# A nanobody against a barrier-to-autointegration factor-like protein

The starting design is a 112-residue nanobody (VHH) that sits across a helix and neighbouring loops of its target, a barrier-to-autointegration factor-like protein from the nasuta subgroup. All structures and effects described here are model predictions, and none has been tested by experiment.

Target sequence: MNRDYPSTSQKQRDFMEPMGDKLVTRLPGIGETLGDRMTNAGYQKASQVLGQYLAVDQNRQEFGHFMKDTCNANTKQSSDCYNGLKEWTREFL

Starting design: EVQLVESGGGLVQAGGSLRLSCVASGIASLSPMMAWYRQPPGNERDWVATIVKEYLFYADSVKGRFTVSRDNAKNTLYLQMNSLEPEDTATYYCWDYGRKIWGQGTLVTVSS

Predicted starting complex, target first:
């Protein structure tokens, strides 16, 4: 039961700190179900998804394809994750 | 068929150093995004480090002690491990994100 999952806006605000060892489920748009799929695909930590975002040169469409192919994210989930990483990189990179 | 082969593992005293290598076989190059994982005895495989372009990411437990790097001319991924601790004992695997393949692993044992 996911009663403790924060909203996307709350999750984005909570994400705006150094990434450290945060699990992928700390990313905006990635909950328990998508997080399990990400982990099985070799993306255990949020920084590994950030790595993929950087690998596609921050291209929104390519990142969206990655999210769909890897964890079957819908458009909202992919957009939330992309925007979270974009704001994070502006602040911390 | 592309295979990843890790090497450089062995027995080392706490405080010591080891350098691991991961080489892709055949004519294939390593993907731009590569990682190291480790699996401690009886435990799940844990992420250690990722290299993508000029960016390097590390698990907090190894930050400052381990360095990931690559040599594209040799088609080789490296993990330099310094100040080794007994909790670093594990089988170390390289992971190729583009090809979605694991290496066979190399065992590192750190004795106190």
């Amino acid at each position: 039961m996911n009663r403790d999952y924060p909203s996307t806006s709350q999750k984005q605000r909570d994400f705006m700190e150094p990434m450290g060892d945060k699990l992928v489920t700390r990313l905006p748009g990635i909950g328990e179900t998508l997080g399990d799929r990400m982990t099985n695909a070799g993306y255990q930590k949020a920084s590994q998804v950030l790595g993929q975002y950087l690998a596609v040169d921050q291209n929104r469409q390519e990142f969206g394809h990655f999210m769909k192919d890897t964890c079957n994210a819908n458009t909202k989930q992919s957009s939330d994750c992309y925007n979270g990483l974009k704001e994070w990189t502006r602040e911390f990179l | 068929e592309v295979q990843l082969v890790e090497s450089g593992g062995g027995l080392v005293q706490a405080g010591g150093s080891l350098r691991l290598s991961c080489v892709a076989s055949g004519i294939a190059s390593l993907s731009p995004m590569m990682a190291w994982y480790r699996q401690p005895p009886g435990n799940e495989r844990d992420w250690v480090a990722t290299i993508v372009k000029e960016y390097l990411f590390y698990a907090d437990s190894v930050k400052g002690r381990f360095t990931v790097s690559r040599d594209n001319a040799k088609n080789t991924l490296y993990l330099q491990m310094n100040s080794l601790e007994p909790e670093d004992t594990a089988t170390y695997y390289c992971w190729d994100y583009g090809r979605k393949i694991w290496g066979q692993g190399t065992l590192v044992t750190v004795s106190s």

Numbering runs sequentially along each chain and follows no antibody scheme. In the binder's CDR1, M33 lies against target Q48, G51 and Q52. In CDR2, V52, Y55 and F57 cover a largely nonpolar patch that includes target L50, G51, L54, A55 and L93, while binder K53 pairs with target D57. In CDR3, Y97 meets target Y43 and Q48.

The framework also takes part. Binder Y37 hydrogen-bonds to target Q48 and the backbone of G42. Binder W47 rests on target K45 and Q48 and makes a backbone hydrogen bond to Q44. Binder D60 lies against target D21 and forms a backbone hydrogen bond with it, although both are negatively charged.

Each variant is made from the parent sequence, the best design so far, and is compared with it.

## CDR2 and CDR1 along the target helix

The first edit is F to Y at position 57, where the phenylalanine ring sits against target S47, L50 and L54. Predicted affinity decreases sharply, and the parent sequence stays. The variant cannot be placed reliably on the target, so its contacts are unknown. Tyrosine adds only a hydroxyl, which suggests that this site lacks either the room or a polar partner for one.

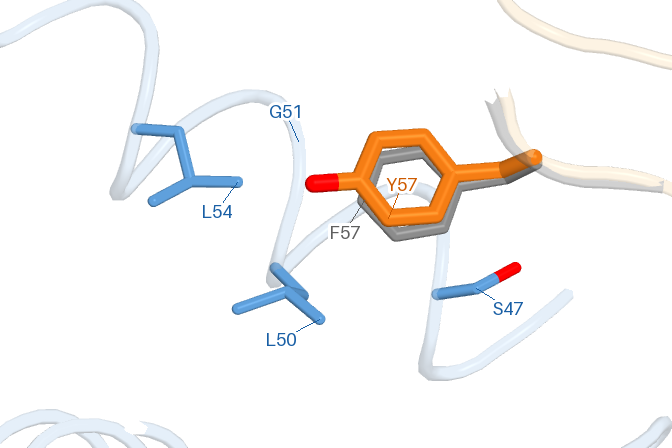
F to Y at position 57 on the parent's pose, with the old side chain gray, the new one orange, and target S47, L50, G51 and L54 blue. Each close-up shows one of several predicted models, with close polar atoms joined by dashes; the discussion ignores those that don't recur across predictions.

Binder Y55 leans on target L54 and L93, and the next variant carries Y to W at position 55. Predicted affinity is essentially unchanged, and the edit is not adopted. Tryptophan holds on to target L54 but loses L93. The position seems to accept a larger aromatic ring without profiting from it.

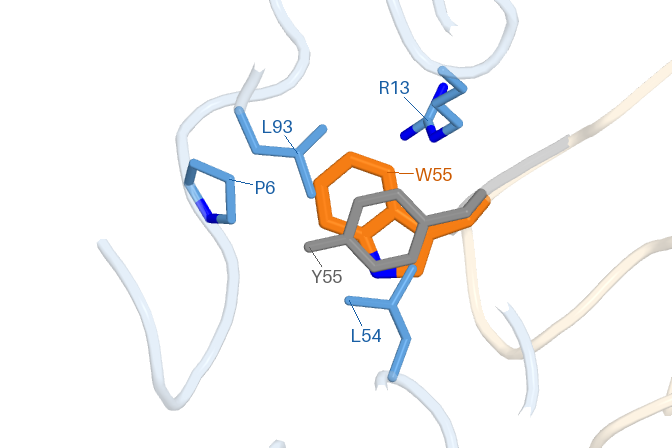
Y to W at position 55, overlaid on the variant's pose, with target P6, R13, L54 and L93.

Y to L at position 58 replaces a tyrosine that only grazes target D21. This variant is a better predicted binder and becomes the parent sequence. Leucine is just as marginal a neighbour of target D21, so the contacts do not explain the gain.

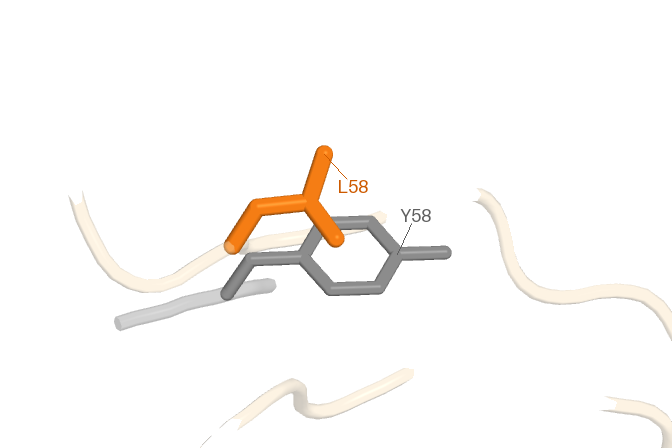
Y to L at position 58, with no target residue near enough to be drawn.

In CDR1, M to A at position 33 shortens a side chain that spans target Q48, G51 and Q52. The edit is expected to reduce affinity greatly and is dropped. No dependable binding arrangement emerges. Because glycine has no side chain, target G51 probably leaves a hollow in the helix surface that methionine can cover and alanine cannot reach.

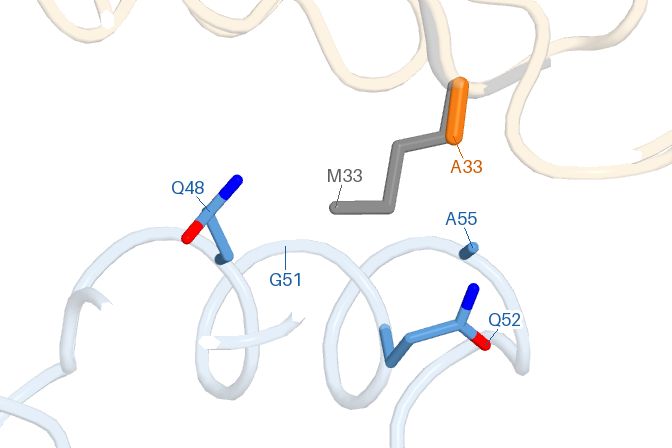
M to A at position 33 on the parent's pose, with target Q48, G51, Q52 and A55.

Y to E at position 55 exchanges the ring lying on target L54 and L93 for an acid. The result is a much poorer predicted binder, and tyrosine stays. Where this variant would sit is uncertain. A carboxylate is costly to remove from water, and two leucine side chains would likely offer it little in return.

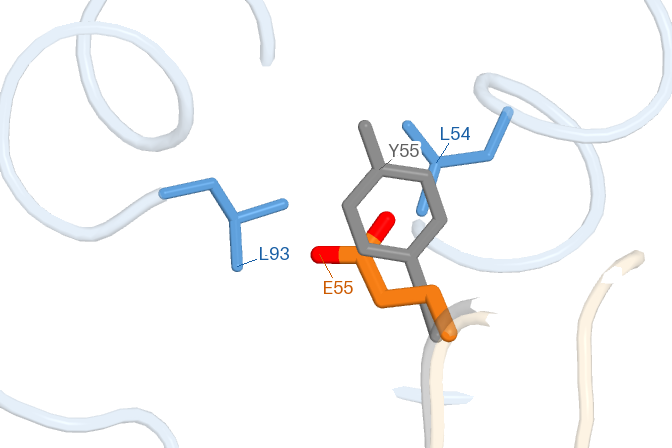
Y to E at position 55 on the parent's pose, beside target L54 and L93.

Another variant combines Y to E at position 55 with F to I at position 57. The old tyrosine touches target L54 and L93, and the old phenylalanine touches target S47, L50 and L54. Predicted affinity decreases steeply, and neither edit is kept. Again the complex is too uncertain to interpret. The glutamate alone already brings a large loss, so this pair says little about isoleucine.

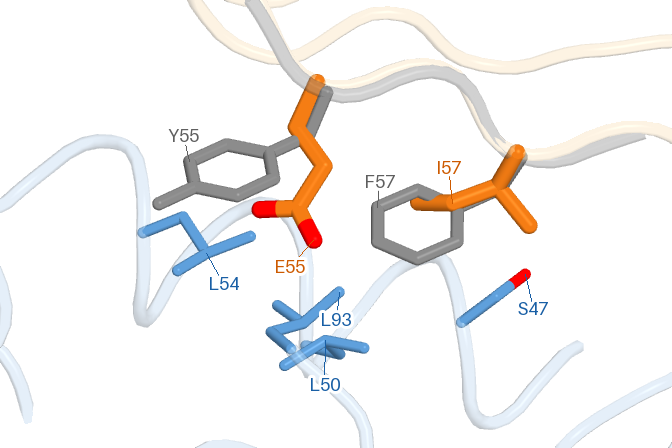
Y to E at position 55 and F to I at position 57 on the parent's pose, with target S47, L50, L54 and L93.

## The rim of the interface

L to N at position 58 puts a polar amide in place of the leucine that skims target D21. This is expected to reduce affinity, so leucine remains. Asparagine makes the same faint contact, which leaves the difference unexplained at the interface. The preference for leucine over both tyrosine and asparagine may arise within the nanobody itself.

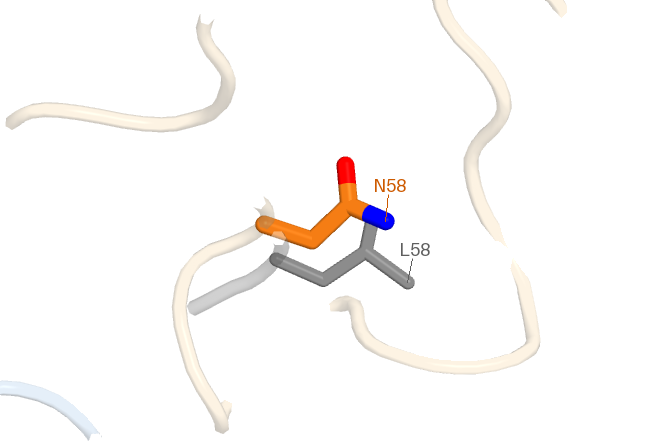
L to N at position 58, where no target residue lies close enough to show.

P to T at position 32 changes a CDR1 residue with no persistent contact to the target. Predicted affinity increases, and T32 joins L58 in the parent sequence. Threonine has no lasting contact either, so any benefit is probably indirect. Proline restricts the backbone, and removing it may let the loop present the adjacent binder M33 more comfortably.

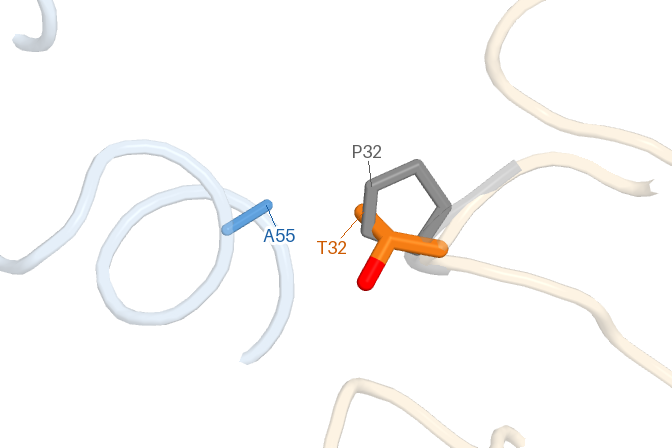
P to T at position 32, near target A55.

## Around target Y43, S47 and Q48

F to L at position 57 swaps the ring on target S47, L50 and L54 for a branched aliphatic group. The variant is a far poorer predicted binder and is set aside. Leucine touches target F15 and S47, and the nanobody shifts, so that binder V52 loses target G51 and binder Y55 loses target L93. Hydrophobic character alone appears insufficient, and the shape of phenylalanine may help seat the rest of CDR2.

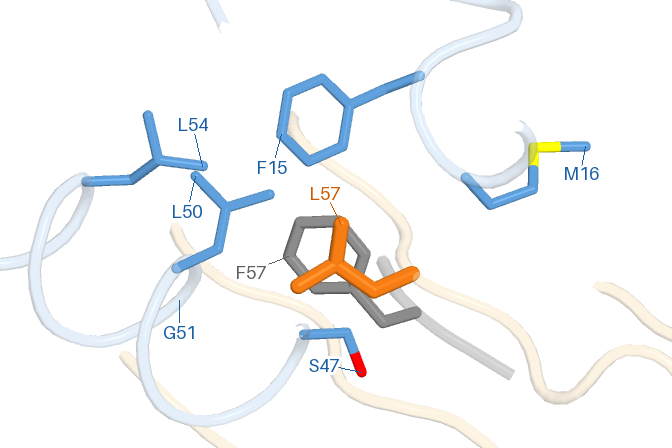
F to L at position 57 among target F15, M16, S47, L50, G51 and L54.

In CDR3, the edit is Y to W at position 97, where tyrosine rests on target Y43 and hydrogen-bonds to Q48. Predicted affinity stays about level, and the parent sequence keeps tyrosine. Tryptophan spreads over target G42, Y43 and Q48 without that hydrogen bond. The binder also moves, and its K53 no longer lies against target A55. The broader packing may roughly offset these losses.

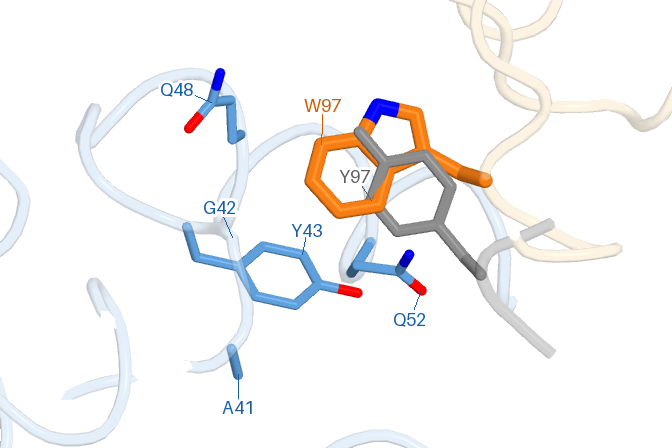
Y to W at position 97, with target A41, G42, Y43, Q48 and Q52.

T to I at position 50 arrives together with A to T at position 59. The old residues only brush target Q48 and D21, respectively. Together the edits are expected to reduce affinity, and both are discarded. Binder I50 now presses on target Q48 and binder T59 hydrogen-bonds to target D21, while binder K53 loses its packing against target A55. The added contacts may disturb the existing fit, but the effect cannot be assigned to either edit.

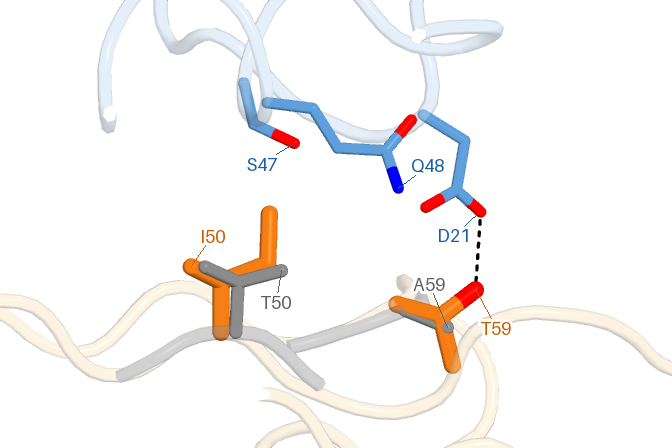
T to I at position 50 and A to T at position 59, with target D21, S47 and Q48.

F to I at position 57 now comes alone, replacing the ring that meets target S47, L50 and L54. A large decrease in predicted affinity follows, and phenylalanine is retained. The variant has no trustworthy placement, even with binder Y55 intact. Taken with the tyrosine and leucine results, this points to a site suited to a flat ring with no polar tip.

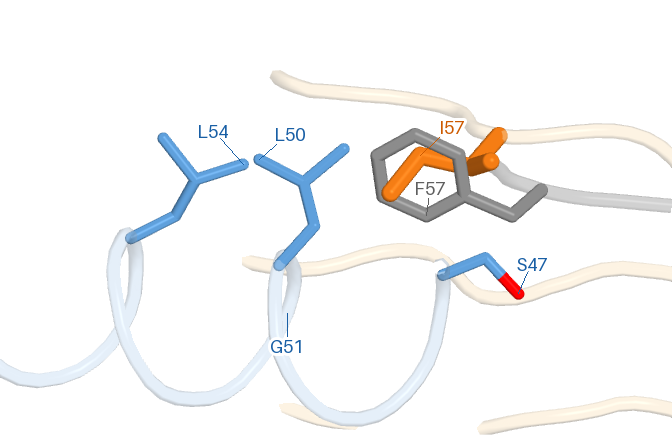
F to I at position 57, facing target S47, L50, G51 and L54.

## The CDR2 tip and CDR3

The next variant pairs Y to F at position 55 with G to D at position 98. The tyrosine lies on target L54 and L93, while the glycine has no regular partner on the target. The pair is expected to enhance affinity, and both edits enter the parent sequence. Binder F55 keeps both leucine contacts, binder D98 makes no stable contact, and binder D60 gains packing against target G20. Shedding a hydroxyl may suit the nonpolar patch, or aspartate may influence the CDR3 loop, but no variant separates the two.

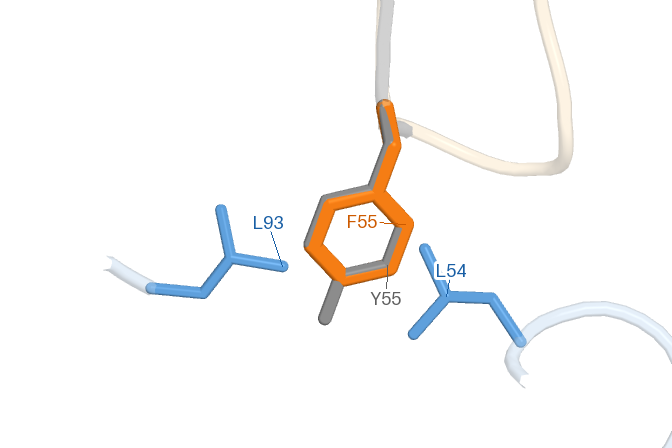
Y to F at position 55, against target L54 and L93.

Y to N at position 97 puts a small amide where the ring meets target Y43 and hydrogen-bonds to Q48. This variant is a much poorer predicted binder and is not carried forward. Asparagine hydrogen-bonds to target Y43 and Q52. Binder T32 now touches target A55 and binder K100 hydrogen-bonds to target Y43, but binder M33 loses target Q52 and binder D60 loses target G20. Since tryptophan is tolerated here, aromatic packing probably matters more than the new polar contacts.

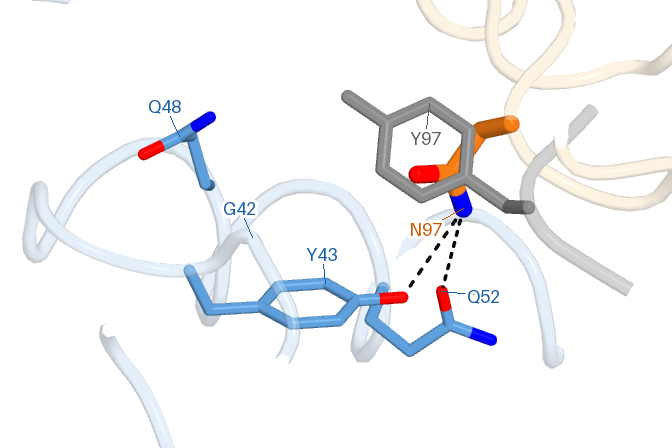
Y to N at position 97, with target G42, Y43, Q48 and Q52.

With F to M at position 55, a flexible chain replaces the ring on target L54 and L93. Predicted affinity decreases greatly, leaving the parent sequence as it is. Methionine still reaches both leucines, although binder D60 comes away from target G20. These contacts hardly account for so large a loss. A rigid ring may cover the leucines more fully and cost less to hold in place.

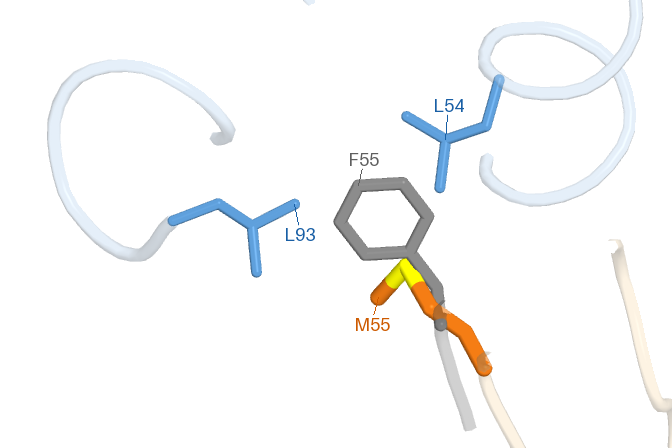
F to M at position 55, beside target L54 and L93.

F to V at position 55 substitutes a short, branched side chain for the same ring bridging target L54 and L93. The edit is expected to reduce affinity strongly, and phenylalanine stays. Valine touches only target L54, and the binder settles differently. It is probably too short to span both leucines, and it lacks the broad face shared by the three aromatic residues tolerated here.

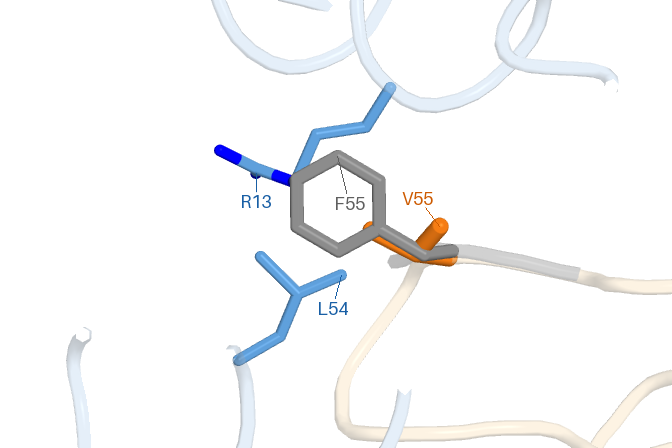
F to V at position 55, overlaid on the variant's pose, with target R13 and L54.

K to L at position 53 changes a lysine that hydrogen-bonds to the backbone of target L54, lies along target A55 and forms a salt bridge with target D57. The variant is a far poorer predicted binder, so lysine is kept. No well-defined complex is predicted. Leucine could in principle supply nonpolar packing, but its side chain can form neither polar interaction, which likely explains the loss.

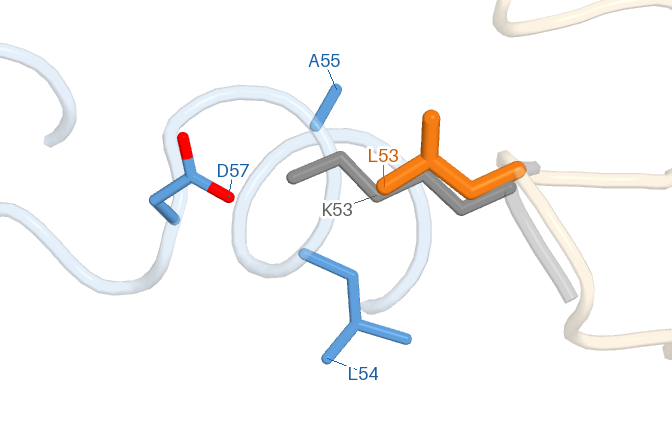
K to L at position 53 on the parent's pose, with target L54, A55 and D57.

## The whole interface

The best design overall carries P to T at position 32, Y to F at position 55, Y to L at position 58 and G to D at position 98. It is a far better predicted binder than the starting design, and its interface is modelled with confidence.

Final design: EVQLVESGGGLVQAGGSLRLSCVASGIASLSTMMAWYRQPPGNERDWVATIVKEFLFLADSVKGRFTVSRDNAKNTLYLQMNSLEPEDTATYYCWDYDRKIWGQGTLVTVSS

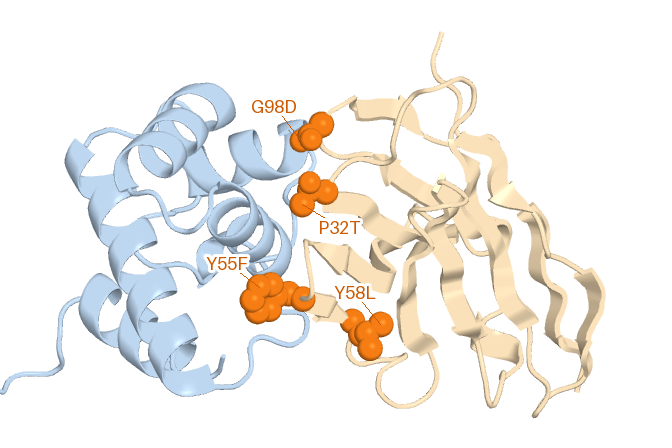
The final complex, with the target pale blue, the binder pale orange and the side chains that differ from the start as orange spheres.

The predictions favor a binder that covers the nonpolar patch around target L54 with two aromatic rings. At binder position 57 they favor phenylalanine strongly over tyrosine, leucine and isoleucine. Position 55 accepts phenylalanine, tyrosine or tryptophan, but fares badly with glutamate, methionine or valine. Around these rings, they favor a long side chain such as methionine at position 33 over target G51, lysine at position 53 to meet target D57, and an aromatic residue at position 97 against target Y43. Binder Y37, W47, V52 and D60 also contact the target, but no variant tests them.

The predicted gains come with edits that leave this core chemistry intact: threonine at position 32, leucine at position 58, and phenylalanine at 55 together with aspartate at 98. The predictions argue against shrinking the central side chains, placing an acid on the target's leucines or removing the charge at position 53. They also caution against treating a new hydrogen bond as a gain when existing packing is lost along with it.